Fitting a helical minibinder to a bacterial SET domain methyltransferase

The site on this bacterial SET domain-containing protein-lysine N-methyltransferase poses a mixed chemical problem. Aromatic and aliphatic side chains lie among acidic and basic ones, so a binder must cover a greasy surface while accommodating the charges around it. Our starting minibinder has 81 residues and meets the site mainly through two helices. Every structure and every effect on binding described here comes from computational prediction, with nothing measured.

Target sequence: MLNPDVTVSKSELEGIGLIAARDIPVGAVIWKMEPDTIQLTPDKISTVRSEYHKFIHHYKDRFIFVQDDRMYINHSCDPNTWWADDETLIAKRNIKADEEVTYDYATTEITEETMHKFACNCGAANCRGSVTPGDFKDPDFQKEHEGHLPSWTVAAIAASKTGNILS

Starting binder: SRRDRRRDDESTPIGRRMVALKLRMVRDVAERYAEGADEDDLRKELAVIGELMSARLRERAIRVFAGSPAAPMIREVFRSQ

Each mutant is built from and compared with the parent, the best design up to that point. All swaps are in the binder.

1. The first mutant combines R7Y, I14K and E45D. In the parent, loop residue Arg7 rests on the target's Ile38, Ile14 in helix 1 on its Asp68 and Met71, and Glu45 in helix 2 on its Thr47. The trio is likely a major setback, and no reliable complex emerges. Burying a lysine or shortening the acid could be costly, but the effects cannot be separated.

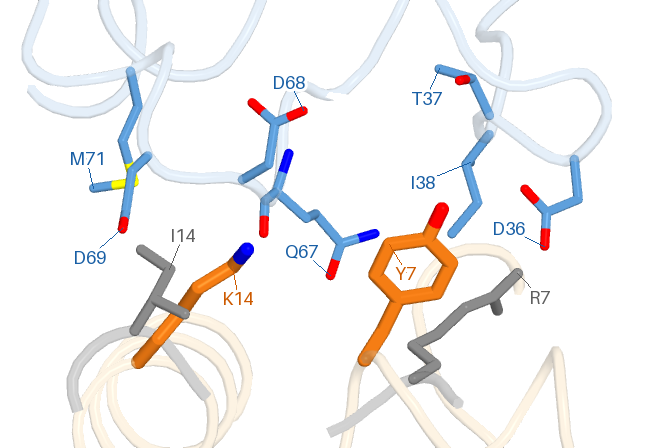
I14K and R7Y near target Ile38, Asp68 and Met71, with old side chains gray, new ones orange and target residues blue. These views use one predicted model apiece and draw its polar contacts as dashes; the text goes by what most predictions agree on, which may be fewer bonds.

2. Next come K22N and L52R. Lys22 in helix 1 lies against target Phe65 and hydrogen-bonds to Gln67, while Leu52 in helix 2 nestles among target Ile38, Leu40 and Phe65. Predicted binding worsens sharply, leaving the binder's placement uncertain. Arginine plausibly suits that oily cluster poorly, although asparagine may also fall short of Gln67.

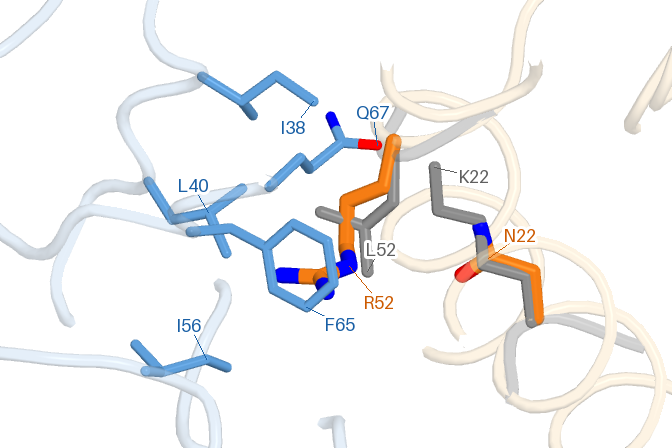
L52R and K22N, laid onto the parent's pose, near target Ile38, Leu40, Phe65 and Gln67.

3. This mutant carries I14V, D41S and P69K. Ile14 touches target Asp68 and Met71, whereas Asp41 in helix 2 and Pro69 in a loop have no lasting contact. Together the swaps leave predicted affinity essentially unaltered. Val14 touches target Asp68 and Asp69, and the other two positions stay off the interface. A smaller nonpolar residue seems tolerable at 14. The parent stays.

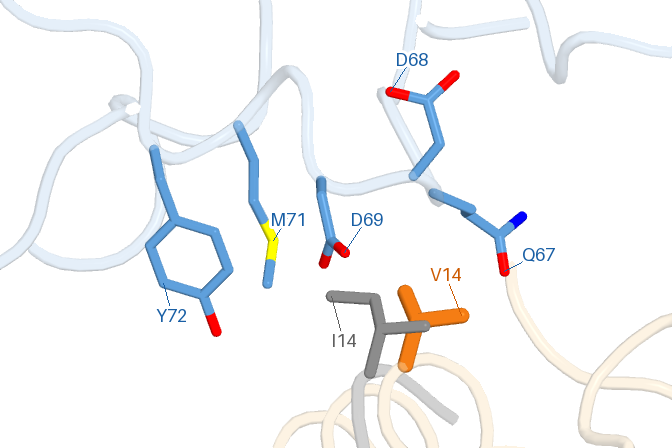
I14V beside target Asp68, Asp69 and Met71.

4. R6A and R32P remove two arginines. Arg6 is in a loop with no steady hold on the target, and Arg32 in helix 1 presses against target Arg49, a like charge. The predicted verdict is an improved binder, which becomes the parent. Pro32 only grazes Arg49, which now packs against binder Asp28 and Glu45 and gains a backbone hydrogen bond from the contact with Asp28. Relief of repulsion is a reasonable explanation, though this pair alone cannot establish it.

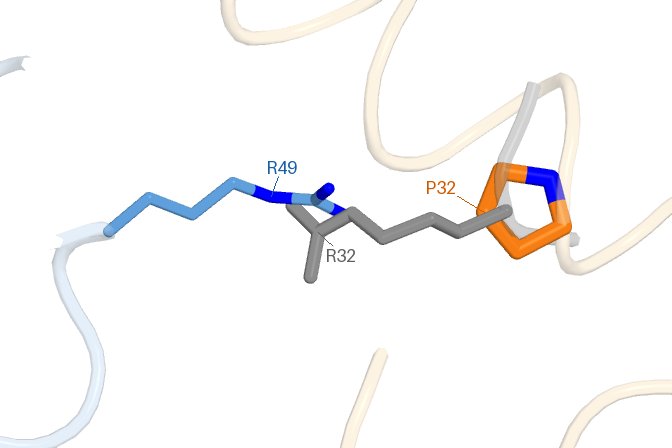
R32P beside target Arg49.

5. L21I alters a helix 1 leucine that lies against target Tyr52 and Phe55. The mutant is predicted to bind better and becomes the parent. Ile21 touches the same two rings, while binder Ile14 loses a contact with target Asp69. The contacts do not explain the gain; perhaps branching nearer the backbone gives a snugger fit.

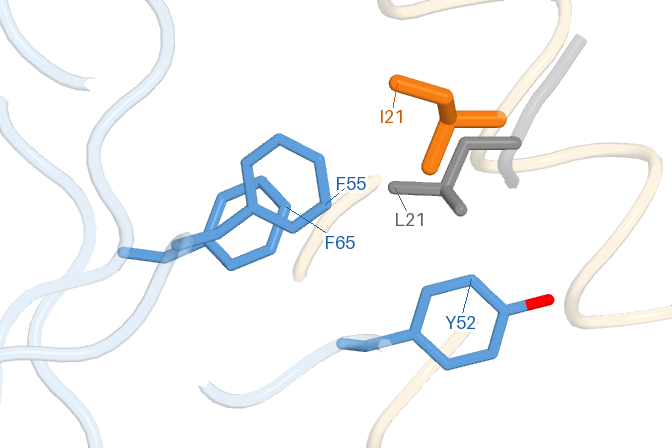
L21I with target Tyr52, Phe55 and Phe65.

6. P32R puts arginine back where proline just brushes target Arg49. The result is likely a far poorer binder than the parent. The two positive charges are neighbours again, and Arg49 loses its packing with binder Asp28 and Glu45, along with the backbone hydrogen bond. This reversal isolates position 32 and supports the idea that arginine there keeps Arg49 from better partners.

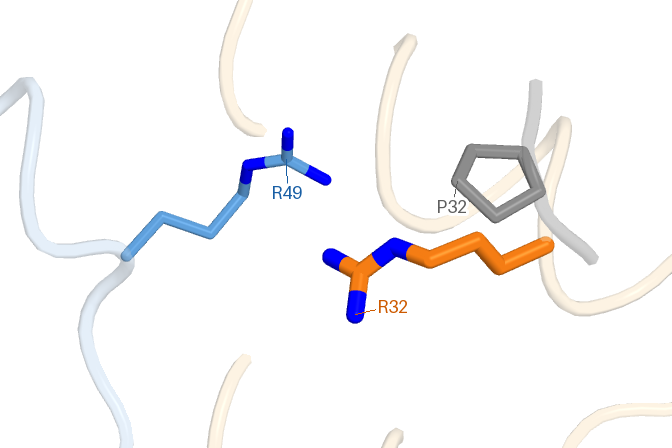
P32R beside target Arg49.

7. R3Q, R24Y and D28N arrive together. Loop residue Arg3 touches target Asp36, and Arg24 in helix 1 skims target Tyr52. Asp28 engages target Arg49 and hydrogen-bonds to Tyr52, but also sits near the like charge of target Glu51. The combination is likely a severe setback, with no dependable docking. Asp28's charge may help more near Arg49 than it hurts near Glu51, but either other swap could be responsible.

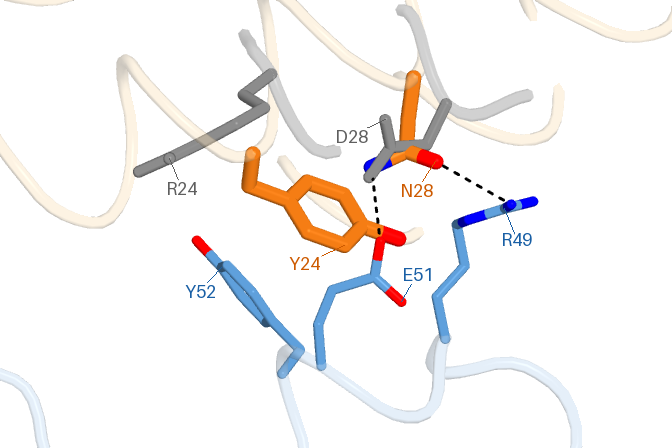
D28N and R24Y near target Arg49, Glu51 and Tyr52.

8. L42I and E45Q both fall in helix 2. Leu42 scarcely reaches target Arg49, while Glu45 packs on Thr47 and Arg49 and forms a salt bridge with the latter. Modelled binding worsens greatly. Ile42 has no steady contact, Gln45 keeps only Thr47, and binder Met18 loses target Phe55. Glutamine has glutamate's length without its charge, so the missing salt bridge is the leading suspect, though L42I may contribute.

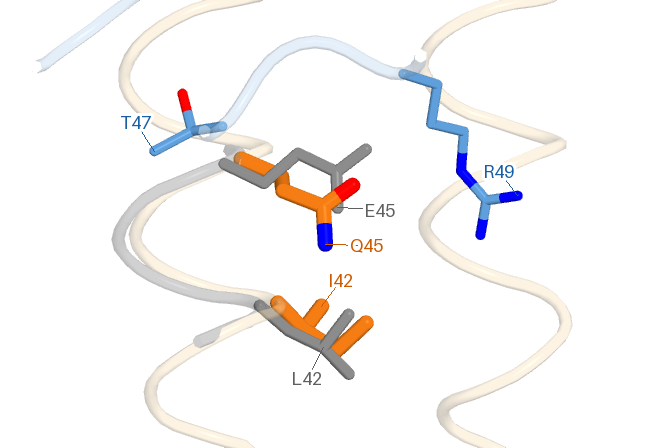
E45Q and L42I near target Thr47 and Arg49.

9. Here the swaps are D28G, E45V and L52I. Asp28 and Glu45 both hold target Arg49, and Leu52 sits against target Ile38, Leu40 and Phe65. The change greatly decreases predicted affinity, and no convincing pose is found. Removing both acids around Arg49 could suffice, so we learn little about isoleucine at 52.

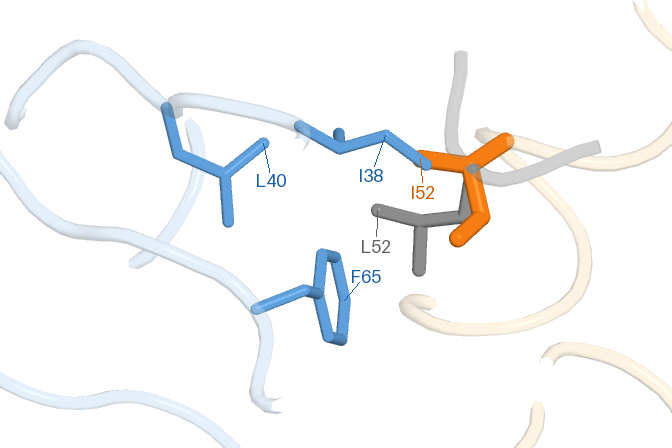
L52I with target Ile38, Leu40 and Phe65.

10. E45N by itself replaces the glutamate that touches target Thr47 and pairs with Arg49. The computed verdict is a badly impaired binder. Asn45 retains only Thr47. Helix 1 contacts also shift: Met18 loses target Phe55, Ile21 trades target Tyr52 for Met71, and Lys22 picks up target Phe65. Position 45 itself therefore matters, probably because reaching and holding Arg49 takes a long, negatively charged side chain.

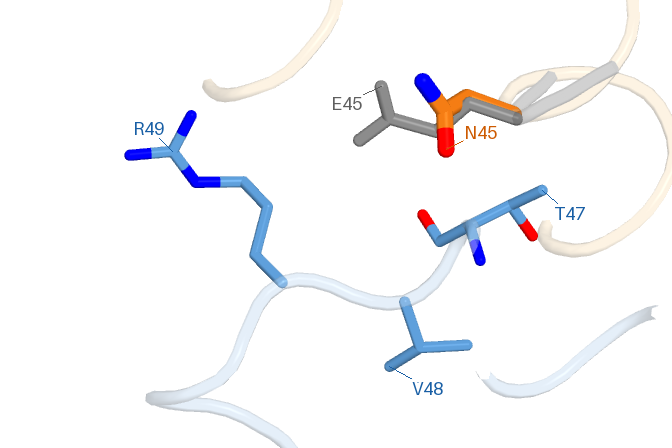
E45N near target Thr47, Val48 and Arg49.

11. This mutant joins M18Q, R24Q and L52A. Met18 in helix 1 spans target Phe55, Phe65 and Gln67, Arg24 lightly touches target Tyr52, and Leu52 covers target Ile38, Leu40 and Phe65. It is predicted to bind much worse and has no well-defined pose. Making one nonpolar contact polar while shrinking another probably strips packing from around Phe65, though the blame cannot be divided.

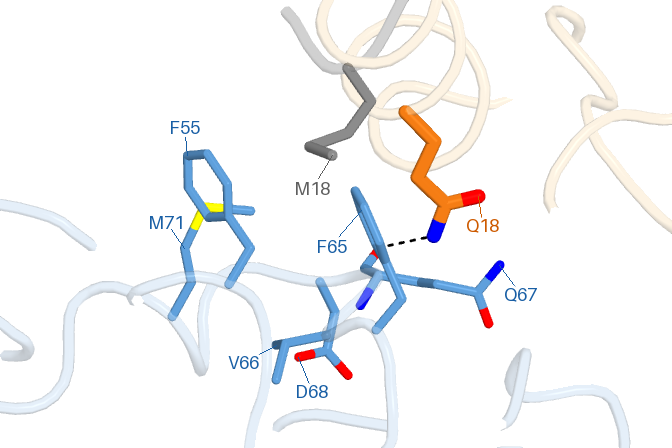
M18Q near target Phe55, Phe65, Gln67 and Met71.

12. E51D and L52Y change neighbours in helix 2. Binder Glu51 packs and forms a salt bridge with target Lys44, and Leu52 meets target Ile38, Leu40 and Phe65. This is likely a far weaker binder than the parent, and it cannot be placed with confidence. Aspartate may be too short for the bridge, tyrosine too bulky for the cluster, or both.

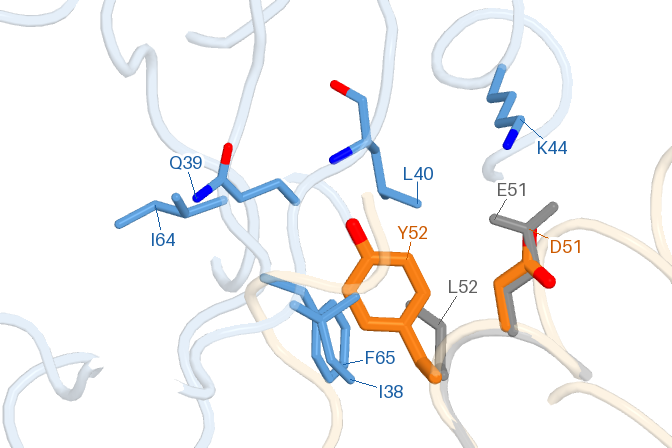
L52Y and E51D, laid onto the parent's pose, near target Ile38, Leu40, Lys44 and Phe65.

13. I14L exchanges isomers where the parent touches target Asp68. The swap is likely a wash. Leu14 keeps that contact, and binder Asp28 adds packing on target Tyr52. As with valine, the exact aliphatic shape seems to matter little here. The parent keeps Ile14.

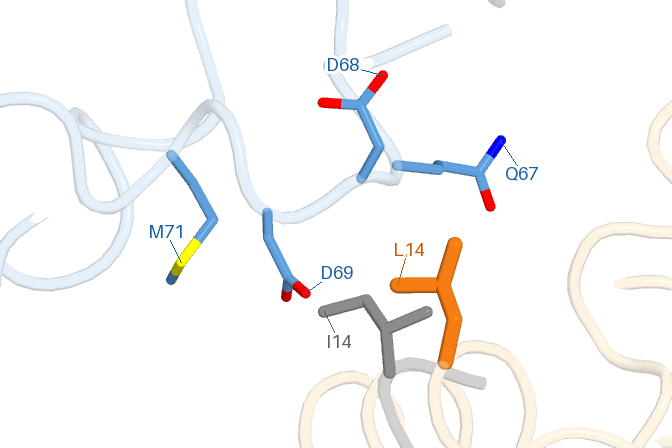
I14L near target Asp68, Asp69 and Met71.

14. I14L returns alongside R7G and R17F. Arg7 rests on target Ile38 and Ile14 on target Asp68. Arg17 in helix 1 forms a salt bridge with target Asp69 and both hydrogen-bonds to and packs on Tyr72. Predicted binding improves, and all three swaps pass into the new parent. Phe17 settles against target Phe55 and Met71, and Leu14 now reaches target Asp68, Asp69, Met71 and Tyr72. Gly7 merely grazes target Gln67, while binder Arg5 takes over Ile38. Broader nonpolar packing may outweigh the lost polar bonds. Since I14L alone was neutral, the gain seems to need at least one of its companions.

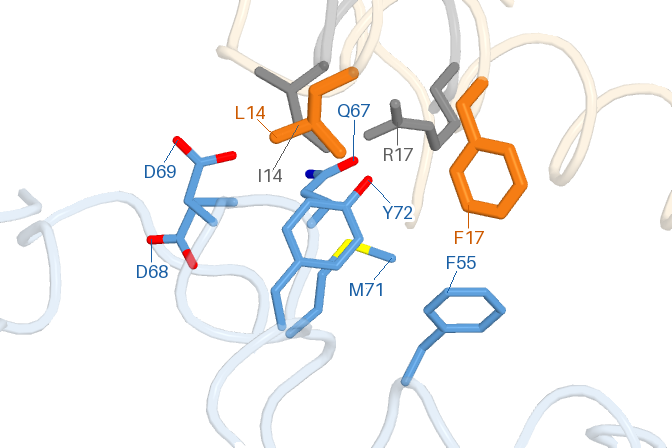
I14L and R17F among target Phe55, Asp68, Asp69, Met71 and Tyr72.

15. G7S and D8N alter the loop, and K44Y alters helix 2. Gly7 brushes target Gln67, Asp8 has no regular partner, and binder Lys44 hardly touches target Thr47. The set makes no appreciable difference to predicted affinity, so the parent stays. Ser7 has no steady contact, Asn8 hydrogen-bonds to target Gln67, and Tyr44 hydrogen-bonds to target Asp43 and packs on Thr47. Binder Lys22 and Asp28 gain packing, while Leu14 and Glu45 lose some. New hydrogen bonds at the rim may earn little because water already satisfies those groups.

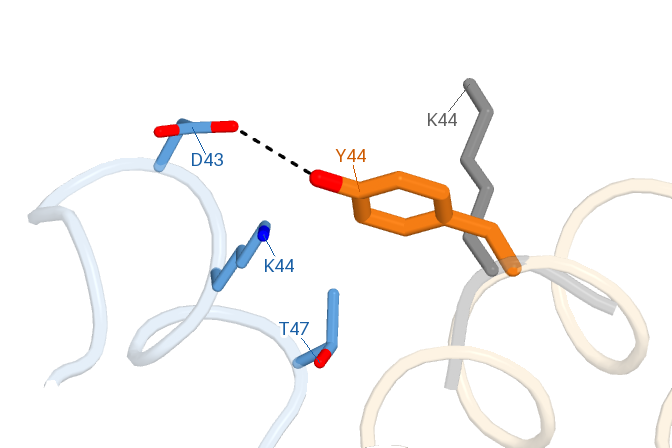
K44Y near target Asp43, Lys44 and Thr47.

The best design overall is mutant 14, carrying R6A, R7G, I14L, R17F, L21I and R32P. It has a confidently modelled interface and is predicted to bind far better than the starting binder.

Final binder: SRRDRAGDDESTPLGRFMVAIKLRMVRDVAEPYAEGADEDDLRKELAVIGELMSARLRERAIRVFAGSPAAPMIREVFRSQ

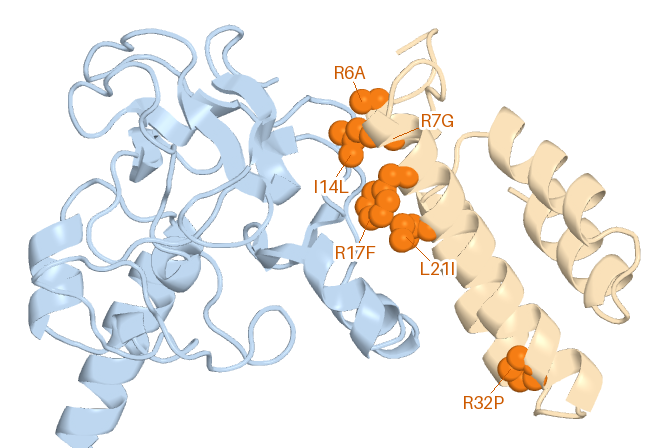
The whole final complex, with the target pale blue, the binder pale orange and side chains that differ from the start as orange spheres.

For this target, the predictions favor a nonpolar face on helix 1. Leu14, Phe17, Met18, Ile21 and Met25 together cover target Tyr52, Phe55, Phe65, Met71 and Tyr72, with isoleucine preferred over leucine at 21 and some latitude among aliphatic residues at 14. On helix 2 they favor keeping Leu52 against target Ile38, Leu40 and Phe65. Every mutant that changed it fared much worse, though each carried other swaps too.

Around that core, they favor long acids facing the target's positive charges: Glu45 for Arg49 and, less certainly, binder Glu51 for target Lys44. Asp28 beside target Arg49 and Tyr52, and Lys22 beside target Gln67, also look worth keeping. The clearest things to avoid are arginine at 32 and a neutral amide at 45. Charged or polar replacements within the nonpolar core appear risky, and extra hydrogen bonds at the rim bring no evident predicted gain.